Biochemist: The target is a GNAT family acetyltransferase from Pseudomonadaceae: MPADIHQLTPLLYPLANRFYRQHQRGTKVGRQHLVWVGKKHDLIVSALCLTPISHGHWLTSLLVAPSHRRLGLAAMLLKHIRHEYAGPIWLFCAPELRPLYEQTGYRVASELPESLQDKLLRYRRHKTLIALINSPPV

The starting nanobody, numbered sequentially, is: EVQLVESGGGLVQPGRSLTLSCAASGSNFGKYQMGWYRQAPGKQRELVAAIDHSLGYYADSVKGRFTISRDNAKNSIYLQMNSLRPEDTALYYCARGRPGDPTAEYWGQGTQVTVSS

Predicted structure:
């Protein structure tokens, strides 16, 4: 059965922070974030964060619980948020993850908002990252 | 227009109990995520307990002592606080929100809980 996908209001952000902490992720969600989760039964099994930026959103912290991997849960979240937001969605990822995002409509970003370009340059000092964008058709 | 009205605060001795209540105006009460925050002087506001249908959350500092509950027929949530400690002293706020609607967030004015001998 597919996971139920829904957005958390800030009252429940501690649940997302617990999820990230349980899986050894350093993510700490705050009010600048929009948090989307996938649930099976009464457990959070997947999550991602969106930060409004420019005319779109910056996607970070996509996580699927190890026990639920390879069930398409990441793609389900990604497809859901594409339908929820009208503007572009940007993300950074390791090159080996590019196929995951491409199957849900992401492609290499030729341009980034200045603030994301600055972040990408800083992160690239320590990691190999590519920037991807998902825009709805014109 | 939504109003959230907290009640039940007061001065109590350590080890005693209090029940906080929060009554909400409006309709569709069961569709909101709701909870209790608290803020002690000089500290950041923290989430104490929250409820969304069957999914609950308790801060580690209150787990096992506090219980959040919801009565949709009365448009109310409650916080049962047992085994109160001086560090539970704070202004307690009721809050609500709804995913996908940032204008649905409302806060009460708070009710003071003071735990001292």
């Amino acid at each position: 059965m597919p996971a139920d996908i829904h957005q958390l209001t800030p009252l429940l952000y501690p649940l997302a922070n617990r999820f990230y902490r349980q899986h050894q992720r350093g993510t700490k969600v705050g009010r600048q974030h929009l948090v989307w989760v996938g649930k099976k039964h009464d457990l959070i099994v997947s999550a991602l964060c969106l930060t409004p930026i420019s005319h779109g959103h910056w996607l970070t912290s996509l996580l699927v619980a190890p026990s639920h991997r390879r069930l398409g849960l990441a793609a389900m979240l990604l497809k859901h948020i594409r339908h929820e937001y009208a503007g572009p969605i940007w993300l950074f990822c390791a090159p080996e993850l590019r196929p995951l995002y491409e199957q849900t409509g992401y492609r290499v970003a030729s341009e980034l908002p200045e603030s994301l370009q600055d972040k990408l340059l800083r992160y690239r000092r320590h990691k190999t990252l590519i920037a991807l964008i998902n825009s709805p058709p014109v | 227009e939504v109003q959230l009205v907290e009640s039940g605060g007061g001065l109590v001795q350590p080890g005693r109990s209090l029940t906080l209540s929060c009554a909400a105006s409006g309709s569709n009460f069961g569709k909101y995520q709701m909870g209790w925050y608290r803020q002690a002087p000089g500290k950041q506001r923290e989430l104490v307990a929250a409820i969304d249908h069957s999914l609950g959350y308790y801060a580690d500092s209150v787990k096992g002592r506090f219980t959040i509950s919801r009565d949709n027929a009365k448009n109310s949530i409650y916080l049962q606080m047992n085994s109160l400690r001086p560090e539970d002293t704070a202004l307690y706020y009721c809050a609500r929100g709804r995913p996908g609607d940032p204008t649905a967030e409302y806060w009460g004015q708070g009710t003071q809980v003071t735990v001292s001998s």

Structural biologist: Every structure and binding outcome here is a prediction, with no measurement behind it.

Biochemist: Round one swaps the binder's CDR2 Tyr57, which rests on Pro14, Leu15 and Arg18 of a target helix. Is Tyr57Gln harmful or helpful?

Structural biologist: Very harmful, the prediction suggests. No reliable complex emerges, probably because glutamine cannot replace the ring's broad contact with the helix. The start remains the parent, the design each round builds on.

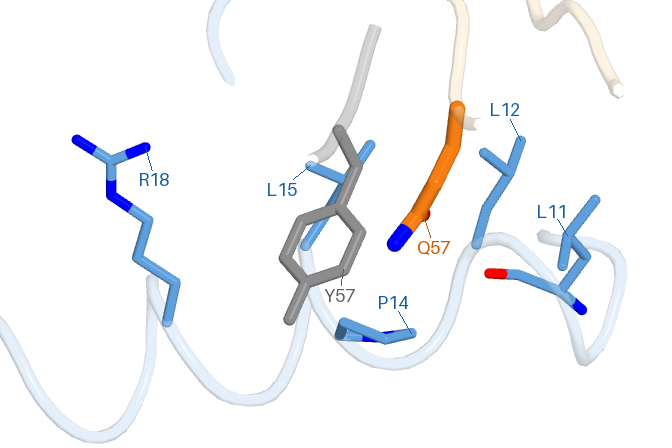
Tyr57Gln, with the old side chain gray, the new one orange, and target Leu11, Leu12, Pro14, Leu15 and Arg18 blue. In every panel, a dashed line is a polar contact in that particular model; the discussion ignores those that don't recur across predictions.

Biochemist: Gly97 in CDR3 grazes target Thr9 and Leu11. Is Gly97Asp predicted to be the better binder?

Structural biologist: No, predicted comparable, so the parent stays. Aspartate contacts both residues and binder Ala50 meets target Leu12, but binder Gly100 loses its backbone hydrogen bond to target Gln7. These changes may cancel.

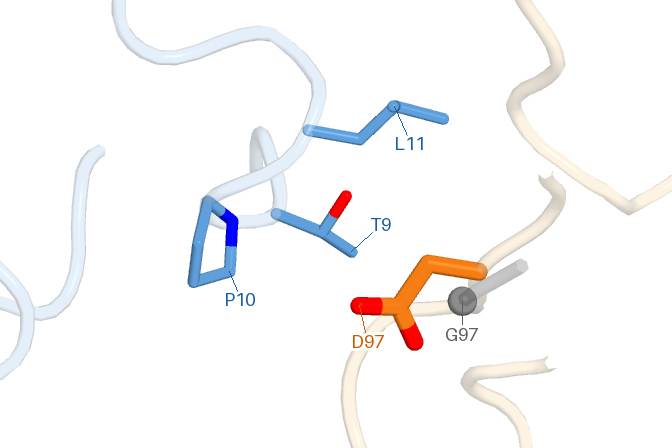
Gly97Asp beside target Thr9, Pro10 and Leu11.

Biochemist: Gln33 in CDR1 hydrogen-bonds to target Thr9's backbone and lies against Thr9 and Leu12, while CDR3's Arg98 only brushes Thr9. Can Gln33Asn with Arg98Leu be regarded as beneficial?

Structural biologist: No, it is predicted to be strongly detrimental. The nanobody has no convincing placement. Asparagine may be too short to reach the target backbone, though neither swap is isolated.

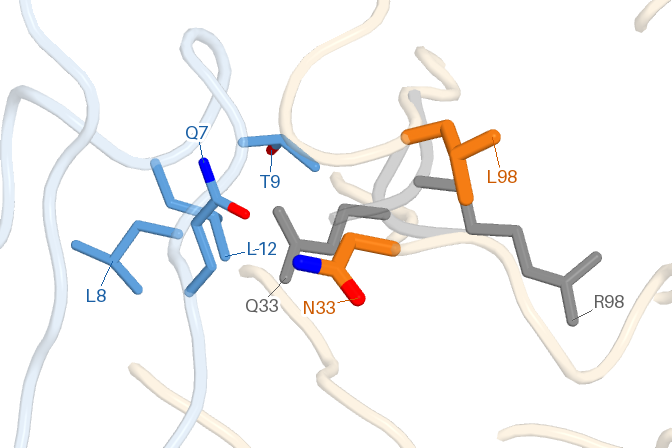
Gln33Asn and Arg98Leu with target Gln7, Leu8, Thr9 and Leu12.

Biochemist: CDR2's Leu55 touches target Leu15, and CDR3's Pro99 touches target Gln7. Is Leu55Tyr with Pro99Asp worth synthesizing for tighter binding?

Structural biologist: No, it is expected to bind far worse. No dependable complex forms. A crowding tyrosine or a loop loosened by losing proline could be responsible.

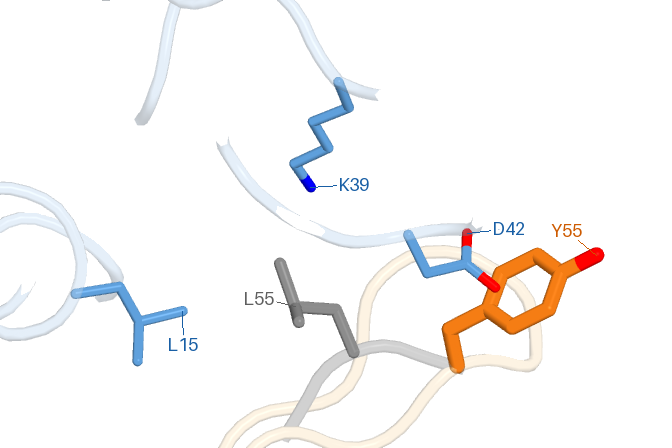
Leu55Tyr with target Leu15, Lys39 and Asp42.

Biochemist: Is Leu55Gln alone, at that contact with target Leu15, harmful or helpful?

Structural biologist: Neither, by the prediction, and the parent stands. Glutamine trades Leu15 for target Asp42, and binder Tyr57 slips off target Arg18. The position seems to border both oily and polar surface, which could explain the tolerance.

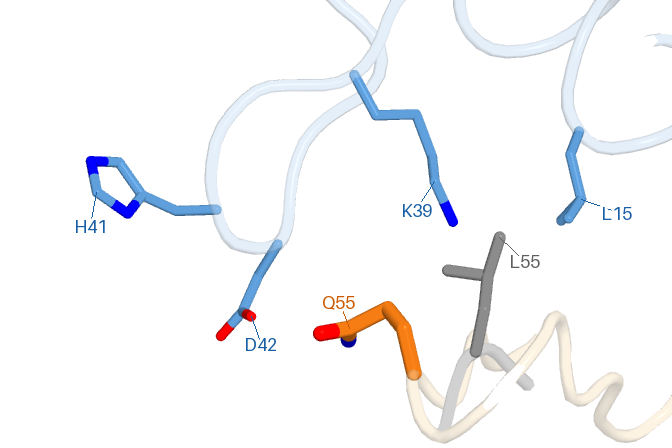
Leu55Gln with target Leu15, Lys39, His41 and Asp42.

Biochemist: Ala95 in CDR3 sits against target Leu11. Is Ala95Lys predicted to bind better?

Structural biologist: No, predicted far worse, with no credible docking. A long, charged side chain probably fits badly against that leucine, and target Arg31 may repel it.

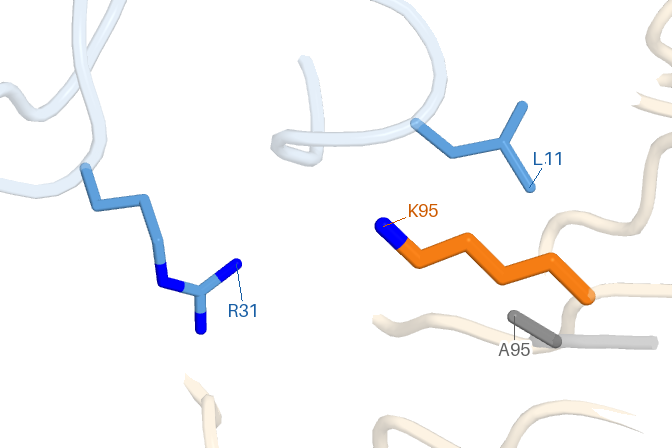
Ala95Lys with target Leu11 and Arg31.

Biochemist: Gly56 in CDR2 skims target Leu15. Can Gly56Thr be considered beneficial?

Structural biologist: Yes, the prediction favors it, and it becomes the parent. Threonine makes no lasting target contact itself. Binder Tyr37 gains a hydrogen bond to target Leu11's backbone and binder Pro99 reaches target Leu8, while binder Gly100 loses its bond to target Gln7. The benefit may be indirect, with threonine restricting a flexible loop.

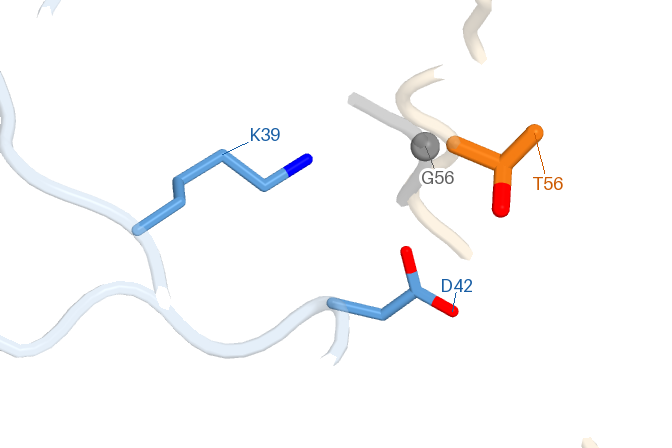
Gly56Thr with target Lys39 and Asp42, the old binder overlaid on the new pose.

Biochemist: Binder Gln33 now bonds to the target backbone at Gln7 and Thr9 and lies against Leu8, Thr9 and Leu12. Is Gln33Glu worth making?

Structural biologist: No, it is predicted to bind worse. Glutamate keeps the packing and the Thr9 backbone bond and adds another bond to Thr9, but loses Gln7. Binder Pro99 also leaves target Leu8. Glutamine's amide both donates and accepts hydrogen bonds, and this site likely needs the donor that a carboxylate lacks.

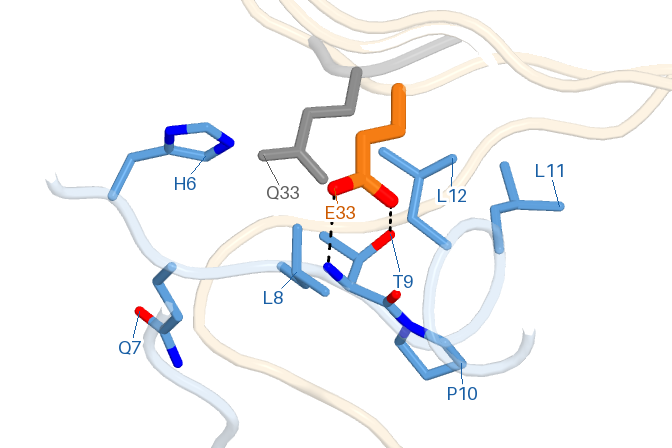
Gln33Glu along the target stretch from His6 to Leu12.

Biochemist: Asp52 in CDR2 only just reaches target His6. Does Asp52Glu hurt or help?

Structural biologist: It hurts, according to the prediction. Glutamate merely brushes target His6 and Gln7, and binder Pro99 comes away from target Leu8. The extra length may disturb the fit, but the contacts explain little.

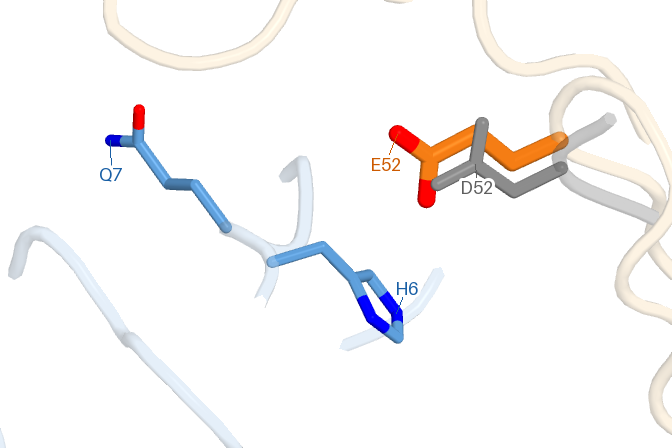
Asp52Glu beside target His6 and Gln7.

Biochemist: In this parent, binder Tyr57 leans on target Leu15. Is Tyr57Glu predicted to be the better binder?

Structural biologist: No, predicted worse. Glutamate keeps Leu15 and forms a salt bridge with target Arg18, yet that apparently cannot repay the loss of the aromatic surface.

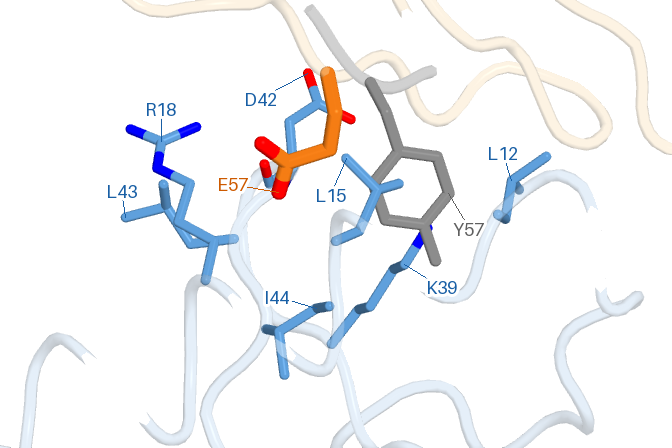
Tyr57Glu with target residues including Leu12, Leu15 and Arg18.

Biochemist: Binder Gly97 still grazes target Thr9 and Leu11. Can Gly97Asp count as beneficial with Thr56 present?

Structural biologist: No, it is predicted to be inconsequential, and isn't kept. Aspartate settles against Thr9, while binder Ala95 and Pro99 lose their packing with target Leu11 and Leu8, respectively. It looks like another even trade.

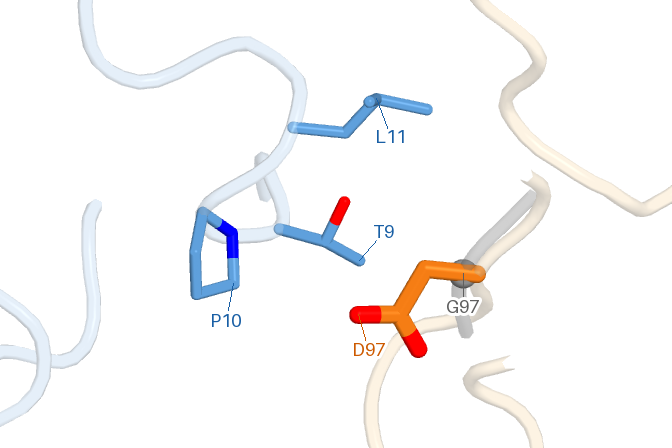
Gly97Asp near target Thr9, Pro10 and Leu11.

Biochemist: Binder Arg98 has only a glancing contact with target Thr9. Is Arg98Val worth synthesizing?

Structural biologist: Yes, likely so: it is predicted to bind better and becomes the parent. Valine still hardly meets Thr9. Binder Leu47 and Ala50 gain contact with target Leu11, and binder Leu55 with target Ile44. Meanwhile Leu11 loses its bond to binder Tyr37 and its packing with Ala95, and binder Tyr58 loses a backbone bond to target Arg18. The branched valine may shape CDR3 and so reseat the nanobody.

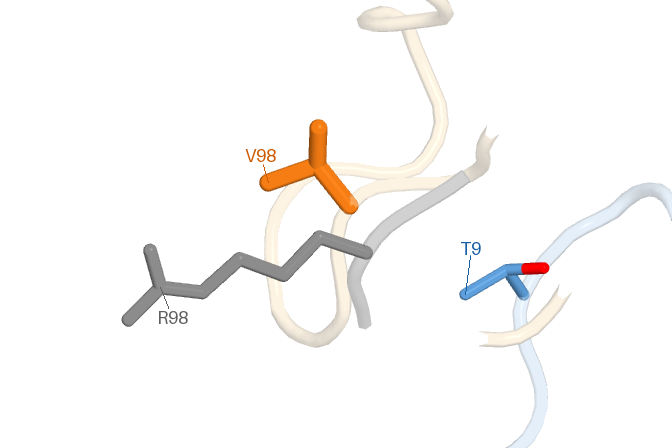
Arg98Val beside target Thr9.

Biochemist: Binder Gln33 bonds to target Gln7 and Thr9, and binder Gly97 skims Thr9 and Leu11. Is Gln33Glu with Gly97Asp harmful or helpful?

Structural biologist: Severely harmful, as predicted here, leaving no trustworthy pose. On earlier parents the first swap hurts and the second is neutral. Two new carboxylates near the same stretch may compound the cost of shedding water.

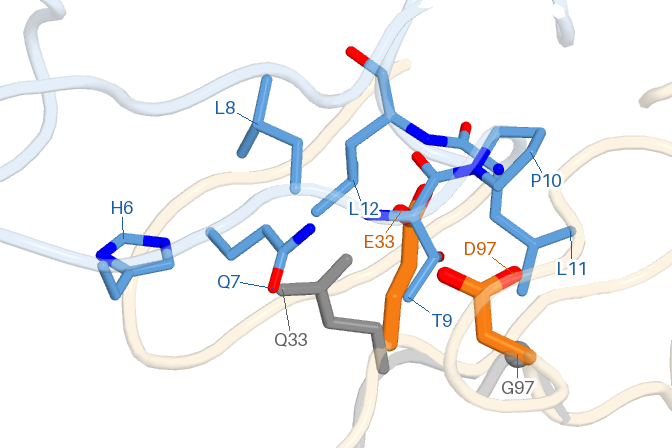
Gln33Glu and Gly97Asp overlaid on the earlier design's pose, with target His6 through Leu12.

Biochemist: Binder Ala95 now just brushes target Leu11, and binder Pro99 rests on target Thr9. Is Ala95Glu with Pro99Ala predicted to bind better?

Structural biologist: No, predicted far worse. Glutamate scarcely touches Leu11, and alanine contacts target Gln7. Binder Gly100 loses its backbone bond to Gln7, and binder Pro102 leaves target Pro10. Charge beside the leucine, a slacker CDR3, or both could be to blame.

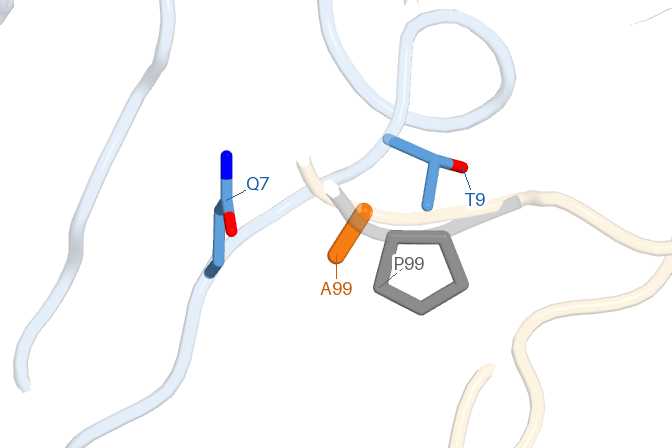
Pro99Ala with target Gln7 and Thr9.

Biochemist: Binder Asp52 now bonds to target His6, touches Leu12 and forms a salt bridge with Lys39. Its CDR2 neighbor Ser54 bonds to target Lys39 and the His41 backbone. Can Asp52Gly with Ser54Gly be regarded as beneficial?

Structural biologist: Yes, it is predicted beneficial and becomes the parent. Those bonds disappear, the glycines only graze target Leu12 and Asp42, respectively, and binder Ala50 leaves Leu12. However, binder His53 now lies against target His6 and bonds through its backbone to Lys39. Glycine's freedom may let the turn fit more closely, though neither swap can be credited alone.

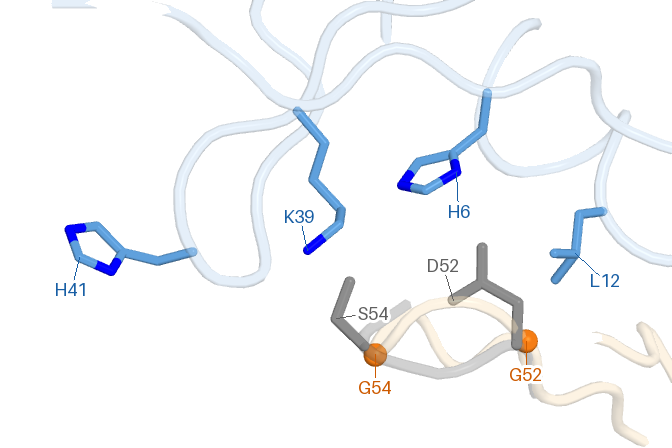
Asp52Gly and Ser54Gly with target His6, Leu12, Lys39 and His41.

Biochemist: Binder Tyr57 now covers target Pro14 and Leu15. Is Tyr57Glu worth making on this parent?

Structural biologist: No, weaker binding is expected. Both contacts persist, the salt bridge to target Arg18 appears again, and binder Ala50 regains target Leu12. Those gains don't explain the result, but a ring plausibly suits this nonpolar patch better than a charge does.

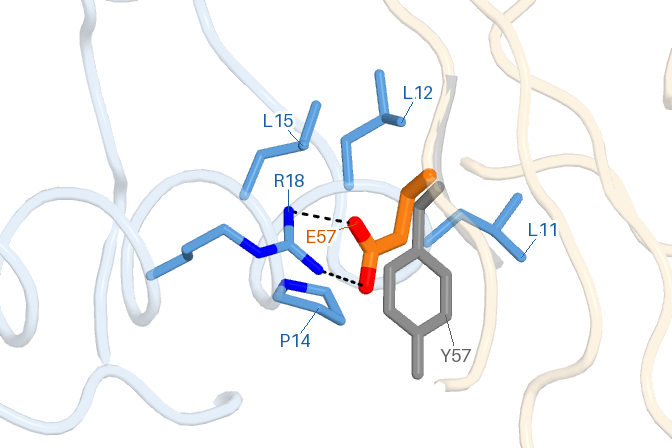
Tyr57Glu with target residues including Pro14, Leu15 and Arg18.

Biochemist: Which design comes out best overall?

Structural biologist: The one carrying Asp52Gly, Ser54Gly, Gly56Thr and Arg98Val. Its interface is confidently modelled, and it is predicted to bind far better than the start.

Its sequence is: EVQLVESGGGLVQPGRSLTLSCAASGSNFGKYQMGWYRQAPGKQRELVAAIGHGLTYYADSVKGRFTISRDNAKNSIYLQMNSLRPEDTALYYCARGVPGDPTAEYWGQGTQVTVSS

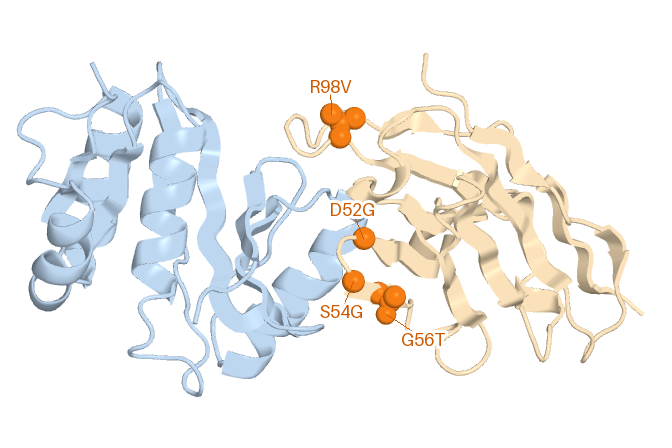
The final complex, with the target pale blue, the binder pale orange and side chains that differ from the start as orange spheres.

Biochemist: So what does this target want from a binder?

Structural biologist: The predictions favor nonpolar cover for its helical Leu11, Pro14 and Leu15, supplied by binder Tyr37, Leu47, Ala50, Leu55 and Tyr57. Position 57 does best with its aromatic ring, while 55 tolerates glutamine. They also favor the amide of binder Gln33 against the target backbone at Gln7 and Thr9. In CDR3, Pro99 lies on those same residues, Pro102 meets target Pro10, Arg31 and Leu34, and binder Glu105 pairs with Arg31.

Around those contacts, they prefer binder residues that seem to shape the loops: Thr56, Val98, and glycines at 52 and 54 together, flanking His53. They disfavor glutamate at 33, 52 or 57, lysine at 95, and both paired swaps that remove Pro99. At position 57, even a new salt bridge is not predicted to make up for the lost tyrosine.